Engineer: The target is a PPOX class F420-dependent oxidoreductase from Mycobacteriales.
Target sequence: MNEQELATLASDLAKAPHIATVGTIEPDGSPQLSPVWITHDDNTVTFSTVEGRRKHTNIDRDPRISISITDSENPMRCIELRGRAVIVDDPDGDLIQRLSLAYTGSTWTEKDPEARRVIIRLTPQRLVGRS
Starting binder, a 90-residue minibinder: VDIVFVQKMMRLLRKIDRTPDPADFAAIIALLSKATEESSDVREYAPPLRALLRELESSSSSSERERRRIRRRIKRIMRKVLQKLMEDFQ

A model of the two together, with the target as the first chain:
Amino acid sequence: MNEQELATLASDLAKAPHIATVGTIEPDGSPQLSPVWITHDDNTVTFSTVEGRRKHTNIDRDPRISISITDSENPMRCIELRGRAVIVDDPDGDLIQRLSLAYTGSTWTEKDPEARRVIIRLTPQRLVGRS
Amino acid sequence: VDIVFVQKMMRLLRKIDRTPDPADFAAIIALLSKATEESSDVREYAPPLRALLRELESSSSSSERERRRIRRRIKRIMRKVLQKLMEDFQ
């Protein structure tokens, strides 16, 4: 697939509420995978996490991540986005609220009322995909 | 968390929106109830789903309005199930 086709596939897959998998780097260099809800705008893919959670501390130490999105209706359609993430404060939890509405149809209730929300933003440096 | 299980639940919920046949509607609720009961994390939400299935089955000539009401209640329960399954990862 060419670069334009990959970008179109990434946009298509990120527009629907597919559960993505994020890969982060552990202190010993091994991969850590976890499921995330994602959204897409302006060529970035973003997800929400809580300060101190494993994916946050991994990204804070080493910002290299991968995000894998597979079409839940057609698993042969998939994209992997690779690059360096940035961490942005989200003190009002706006992103987790948007994601919860998109994925579940309801607002998000924090299990821990002291949770401090951050946004992980990826502008992909490399795309790998199949359709 | 079992992502395959979560995606199956989401697919079943989407089918509820598109299923006009009362028998298919009841079958989907039964599948949601069974799947929810089998998960230790969300098993507490299975009894309300089963109650809605009984309510649907006892309404011998259920109207589209009654099906819409039950659909809304199922969706409210399943929204809580989905949040519970994903809360440690979001």

Analyst: Every structure and binding outcome we discuss is computed, not measured: plausible, perhaps, but only a prediction.

Engineer: The first design carries P47E, on the binder's helix 3, and E87D, near the end of its helix 4. How does it compare with the starting design, our first baseline?

Analyst: The pair is predicted to be harmful, so the baseline stands. Position 47 has no steady target contact before or after. E87 rests against target W108 and K111 and forms a salt bridge with K111; D87 keeps only the contact with K111. Neighboring D88 loses its own salt bridge to K111. Aspartate's shorter side chain may explain the lost reach, but the two mutations aren't separated here.

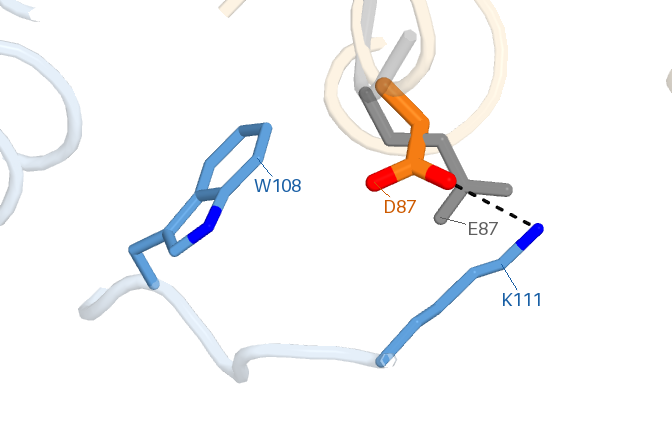
Close-up of E87D with target W108 and K111; the old side chain is gray, the new one orange and the target's residues blue. In every panel, a dashed line is a polar contact in that particular model; some don't hold up in repeat predictions, and the text doesn't count them.

Engineer: Next, R14E on helix 1 with Q83L on helix 4.

Analyst: The modelled interface deteriorates badly. In the baseline, R14 forms a salt bridge with target E73, while Q83 sits against W108 and its side chain hydrogen-bonds to the backbone of T109. The model can't place the new design confidently, so there are no new contacts to compare. One likely factor is that leucine's side chain can't hydrogen-bond as glutamine's does. R14E may contribute as well, and the baseline is unchanged.

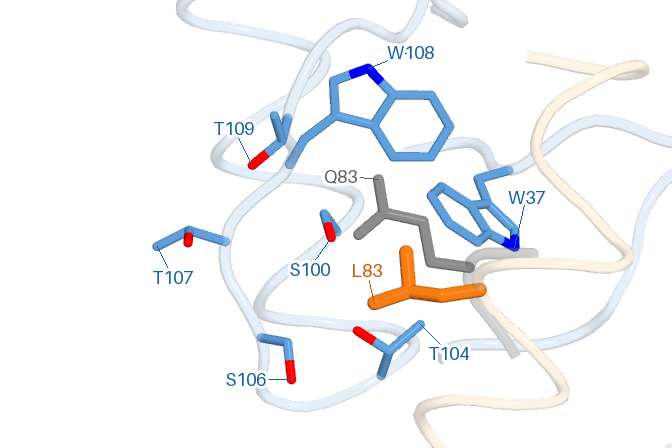
Close-up of Q83L with target W37, S100, T104, S106, T107, W108 and T109.

Engineer: What about M10I and R11D, neighbors on helix 1?

Analyst: This design is computed to be highly favorable, and it becomes the baseline. M10 touches target P17 and I19; I10 keeps both and adds Y103. R11 lies against E73, whereas D11 hydrogen-bonds to S72. Nearby, Q7 gains a hydrogen bond to the backbone of P17, L13 reaches T104 and R14 reaches P17, though M86 loses I19. A small polar acid probably suits S72, but the gain belongs to the pair.

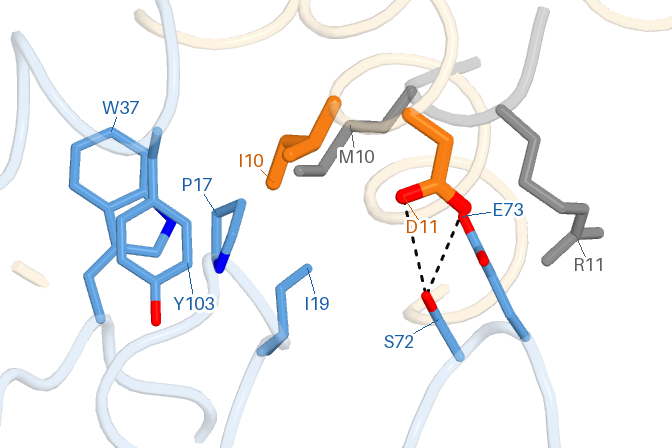
Close-up of M10I and R11D with target P17, I19, W37, S72, E73 and Y103.

Engineer: On that baseline, Q83T and F89K, both on helix 4?

Analyst: Strongly harmful, by prediction. T83 still touches target W108 but loses the hydrogen bond to the T109 backbone. K89 keeps what F89 had: contact with P35 and a hydrogen bond from its own backbone to K55. Elsewhere, I10 loses Y103 and Q90 loses a hydrogen bond to the P35 backbone. Threonine's shorter side chain may not reach as glutamine does, though lysine's part can't be ruled out. Neither mutation is kept.

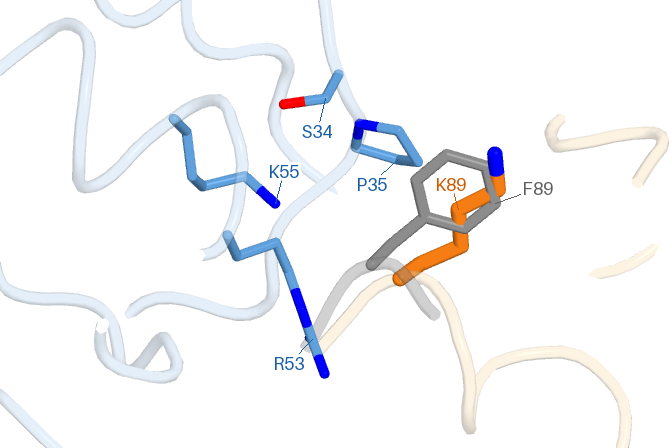
Close-up of F89K with target S34, P35, R53 and K55.

Engineer: Now D11L on helix 1 and M86V on helix 4.

Analyst: The interface is modelled as much worse, and the baseline stays. L11 gives up the hydrogen bond to target S72 and lies against E73 instead. V86 keeps W37 but exchanges P35 for W108. R14 and K15 both lose salt bridges with E73, and E87 loses W108. Leucine can't replace aspartate's hydrogen bond, which may be part of the cost; how much M86V adds is unknown.

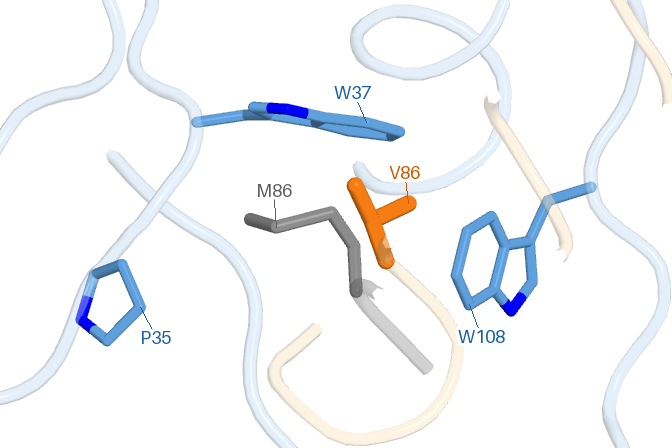
Close-up of M86V with target P35, W37 and W108.

Engineer: Four mutations next: V1L at the start of the chain, I10M and L13M on helix 1, and Q90V at the chain's end.

Analyst: Together they are predicted to be harmful, so none is carried forward. L1 settles against target P35, which V1 hardly meets. M10 keeps all of I10's contacts, but M13 loses T104. V90 loses V36 and the side-chain hydrogen bonds to the backbones of P35 and W37, while keeping W37, I96, W108 and its own backbone's hydrogen bonds to R53 and R117. R14 and K15 also lose E73. With so many changes at once, the contacts don't single out a cause.

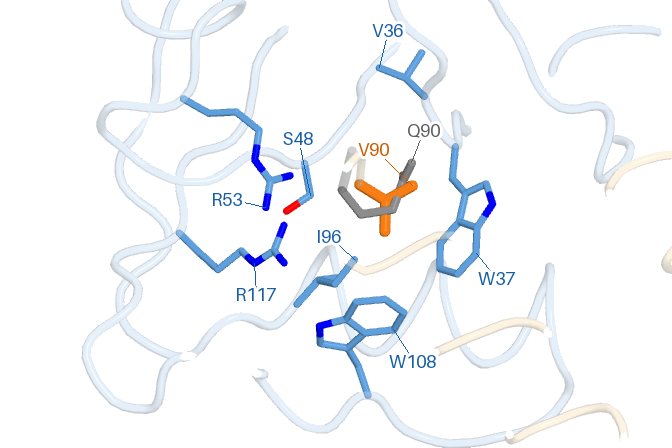
Close-up of Q90V with target V36, W37, S48, R53, I96, W108 and R117.

Engineer: Suppose position 90 becomes leucine instead: Q90L, with L82I on helix 4.

Analyst: That is computed to be favorable, and both mutations join the baseline. L90 also gives up the side-chain hydrogen bonds and loses I96, but it keeps target V36, W37 and W108, along with the backbone hydrogen bonds to R53 and R117. I82 holds T104 and adds W37. A nonpolar side chain plausibly suits that largely nonpolar surface, so Q90's side-chain hydrogen bonds look dispensable here. L82I may deserve some of the credit.

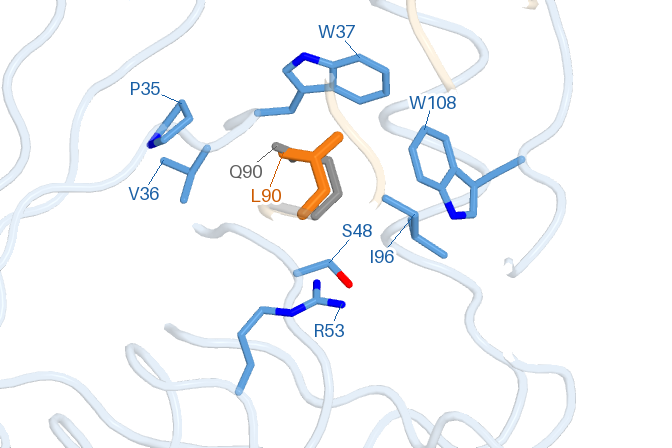
Close-up of Q90L with target P35, V36, W37, S48, R53, I96 and W108.

Engineer: Does I3F do anything, paired with K15R? Both are on helix 1.

Analyst: The pair is predicted to be harmless, with no real change, and the baseline remains. F3 keeps target P35 but loses I19. R15 has no steady contact, so K15's salt bridge with E73 disappears, while L90 picks up I96. The result hints that the salt bridge matters little, unless another change offsets its loss.

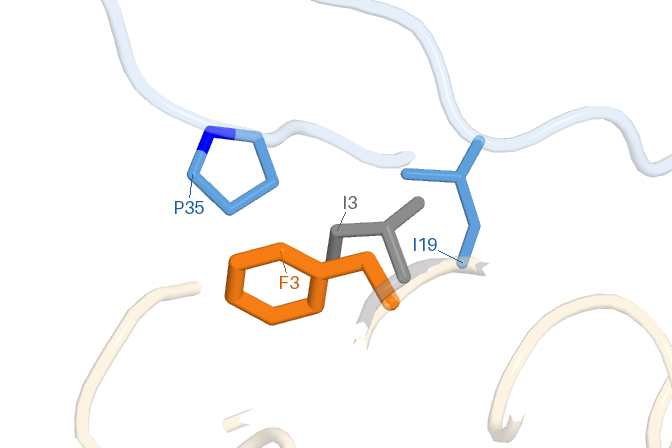
Close-up of I3F with target I19 and P35.

Engineer: Then I3V and R14H on helix 1, S59H on helix 3 and F89Y on helix 4.

Analyst: Again the prediction barely moves, and the baseline is kept. V3 holds the same target residues as I3, I19 and P35. H14 stays on P17 and adds a side-chain hydrogen bond to the backbone of A102. Position 59 touches nothing steadily in either form. Y89 keeps P35 and the backbone hydrogen bond to K55. Most contacts survive, which fits a neutral result.

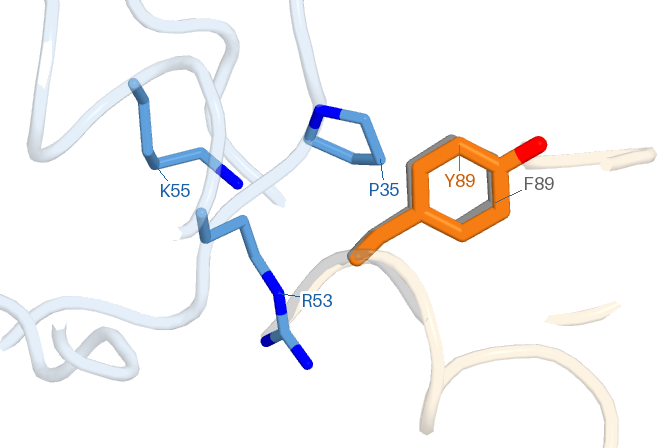
Close-up of F89Y with target P35, R53 and K55.

Engineer: R14H again, this time with E87D?

Analyst: Harmless as well, by prediction, and the baseline doesn't change. H14 keeps target P17 and hydrogen-bonds to the backbones of A102 and Y103. D87 stays on K111 but loses W108 and the hydrogen bond from its backbone to R53. The histidine's new hydrogen bonds may offset those losses. E87D also appears in the first, harmful design, so its effect seems to depend on context or partner.

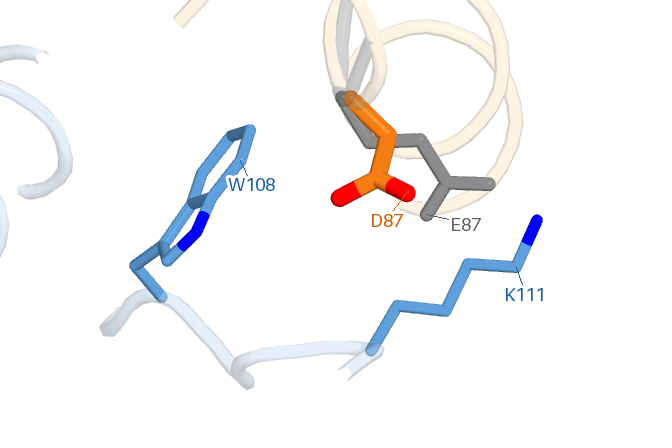
Close-up of E87D with target W108 and K111.

Engineer: Two more on helix 1: Q7L and I10V.

Analyst: The modelled interface deteriorates sharply, and the baseline holds. Q7 hydrogen-bonds to the backbones of target P17 and I19 and touches H18, I19 and S72; L7 keeps only I19. V10 also keeps I19 but drops P17 and Y103. I3 and V6 lose I19, and D11 loses S72. New contacts from R14, R79 and E87 don't rescue the prediction. Leucine's inability to hydrogen-bond is a likely part of the problem, though I10V may share it.

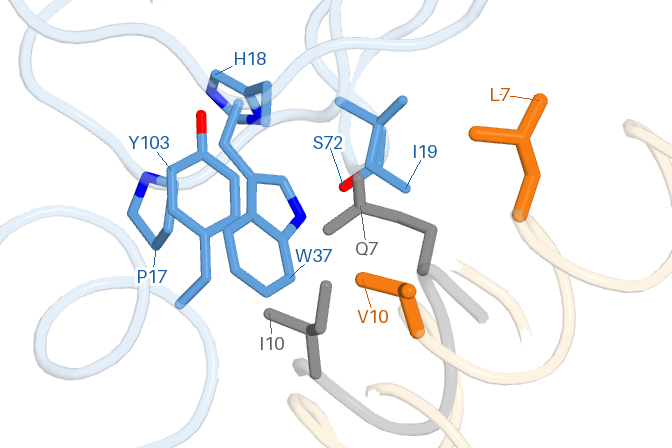
Close-up of Q7L and I10V with target P17, H18, I19, W37, S72 and Y103.

Engineer: What do L13Y on helix 1 and R79Q on helix 4 do?

Analyst: They are computed to be unfavorable, and neither is adopted. Yet Y13 keeps target T104 and adds a hydrogen bond to its backbone. Q79 retains R79's hydrogen bond to that same backbone, stays on S106 and swaps G105 for T104. L90 gains I96, and the one listed loss is K15's salt bridge with E73. These contacts don't explain the decline.

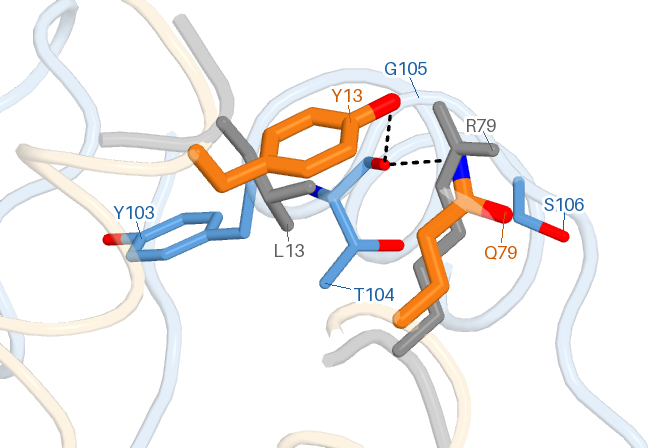
Close-up of R79Q and L13Y with target Y103, T104, G105 and S106.

Engineer: Four together: D11Y and L13N on helix 1, Q83T on helix 4 and L90F at the end.

Analyst: Strongly harmful, the prediction says, so the baseline stands. Y11 moves away from a like-charge neighbor, target E73, only to rest against it, and loses the hydrogen bond to S72. N13 loses T104. T83 has only faint contacts and no hydrogen bond to the T109 backbone. F90 keeps every contact L90 had. The lost hydrogen bonds are a reasonable suspect, but no single mutation can be blamed.

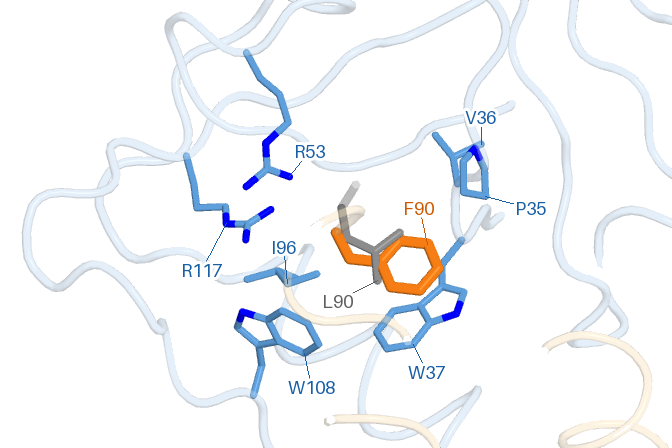
Close-up of L90F with target P35, V36, W37, R53, I96, W108 and R117.

Engineer: And I82R on helix 4 with L90S?

Analyst: The interface is predicted to be far worse, and the baseline is retained. I82 sits against target W37 and T104; L90 covers V36, W37 and W108. With arginine and serine there, the model gives no reliable placement, so the new contacts are unknown. Both mutations put polar groups where nonpolar side chains had been, a plausible cause.

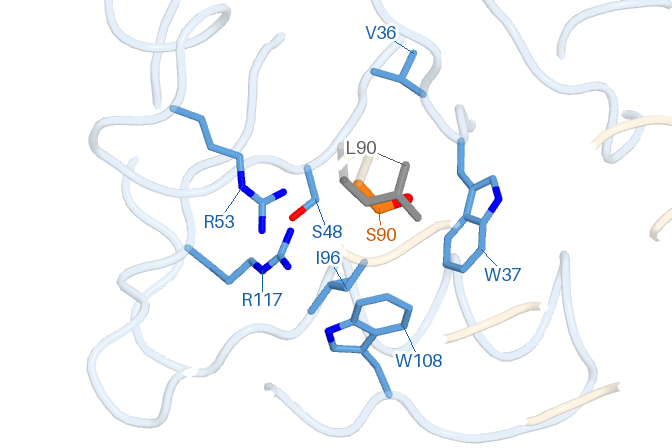
Close-up of L90S with target V36, W37, S48, R53, I96, W108 and R117.

Engineer: Can position 10 take a charge? The design is I10E with K15Q, both on helix 1.

Analyst: It is predicted to be harmful, and the baseline stays put. E10 keeps target I19 and Y103 and gains both contact and a hydrogen bond with W37, but loses P17. Q15 scarcely meets E73. I82 and M86 both lose W37, though D88 gains a backbone hydrogen bond to R53. A charge among mostly nonpolar neighbors probably costs more than the new hydrogen bond returns.

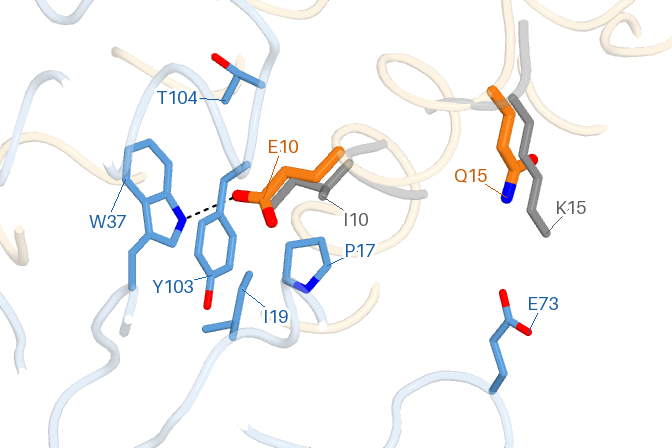
Close-up of I10E and K15Q with target P17, I19, W37, E73, Y103 and T104.

Engineer: A charge at the chain's end, then: L90E, with K15N on helix 1.

Analyst: This one is computed to be very unfavorable, and the baseline survives. E90 gains a salt bridge with target R117 but loses V36, W37 and its backbone hydrogen bond to R117. N15 has no steady contact. M86 trades P35 for W108, and D88 loses its salt bridge with K111. The new salt bridge apparently doesn't repay the lost nonpolar contact.

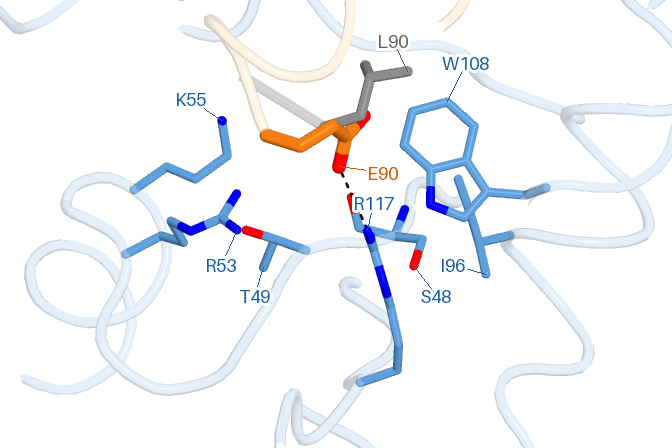
Close-up of L90E with target S48, T49, R53, K55, I96, W108 and R117.

Engineer: Next come I28L and E37A on helix 2, with I77V and F89Q on helix 4.

Analyst: The four together are predicted to be helpful, and all enter the baseline. Positions 28, 37 and 77 have no steady target contact before or after. Q89 keeps F89's contact with target P35 and the backbone hydrogen bond to K55. R79 gains T104, while K15 loses E73 and Q83 loses its packing against T109. The contacts don't show where the improvement comes from.

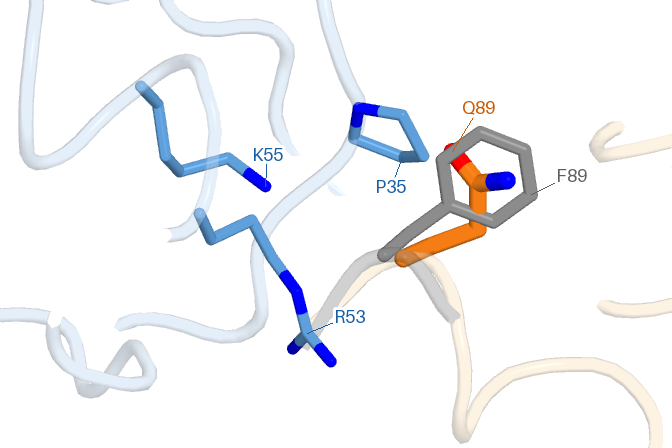
Close-up of F89Q with target P35, R53 and K55.

Engineer: So which design ends up best?

Analyst: This last one, predicted to be far better than the start. It carries M10I, R11D, L82I, Q90L, I28L, E37A, I77V and F89Q.
Final binder: VDIVFVQKMIDLLRKIDRTPDPADFAALIALLSKATAESSDVREYAPPLRALLRELESSSSSSERERRRIRRRIKRVMRKVIQKLMEDQL

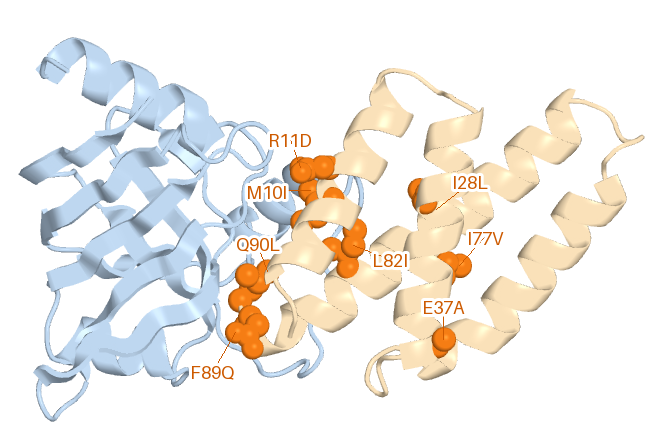
The whole final complex, with the target pale blue, the binder pale orange and the side chains that differ from the start as orange spheres.

Engineer: What does this target want from a binder?

Analyst: The predictions favor two helices and a nonpolar chain end. On helix 1, I3, V6 and I10 offer nonpolar side chains to target P17, I19, P35 and Y103. Between them, Q7 and D11 supply hydrogen bonds to the P17 and I19 backbones and to S72. On helix 4, I82 and M86 give nonpolar contact, and Q83 hydrogen-bonds to the backbones of T107 and T109. L90 covers V36, W37 and W108.

Engineer: What should be avoided?

Analyst: Charge at positions 10, 82 or 90, and replacements for Q7, D11 or Q83 that lose their hydrogen bonds; every such design is predicted to be worse. L13 also looks best left alone, since methionine, tyrosine and asparagine all appear in harmful designs. Positions 3 and 14 seem more forgiving: valine or phenylalanine at 3 and histidine at 14 occur in harmless designs. At 89, tyrosine and glutamine appear in designs that hold or improve, lysine in a harmful one. No mutation was tested alone, so these are leanings, not rules.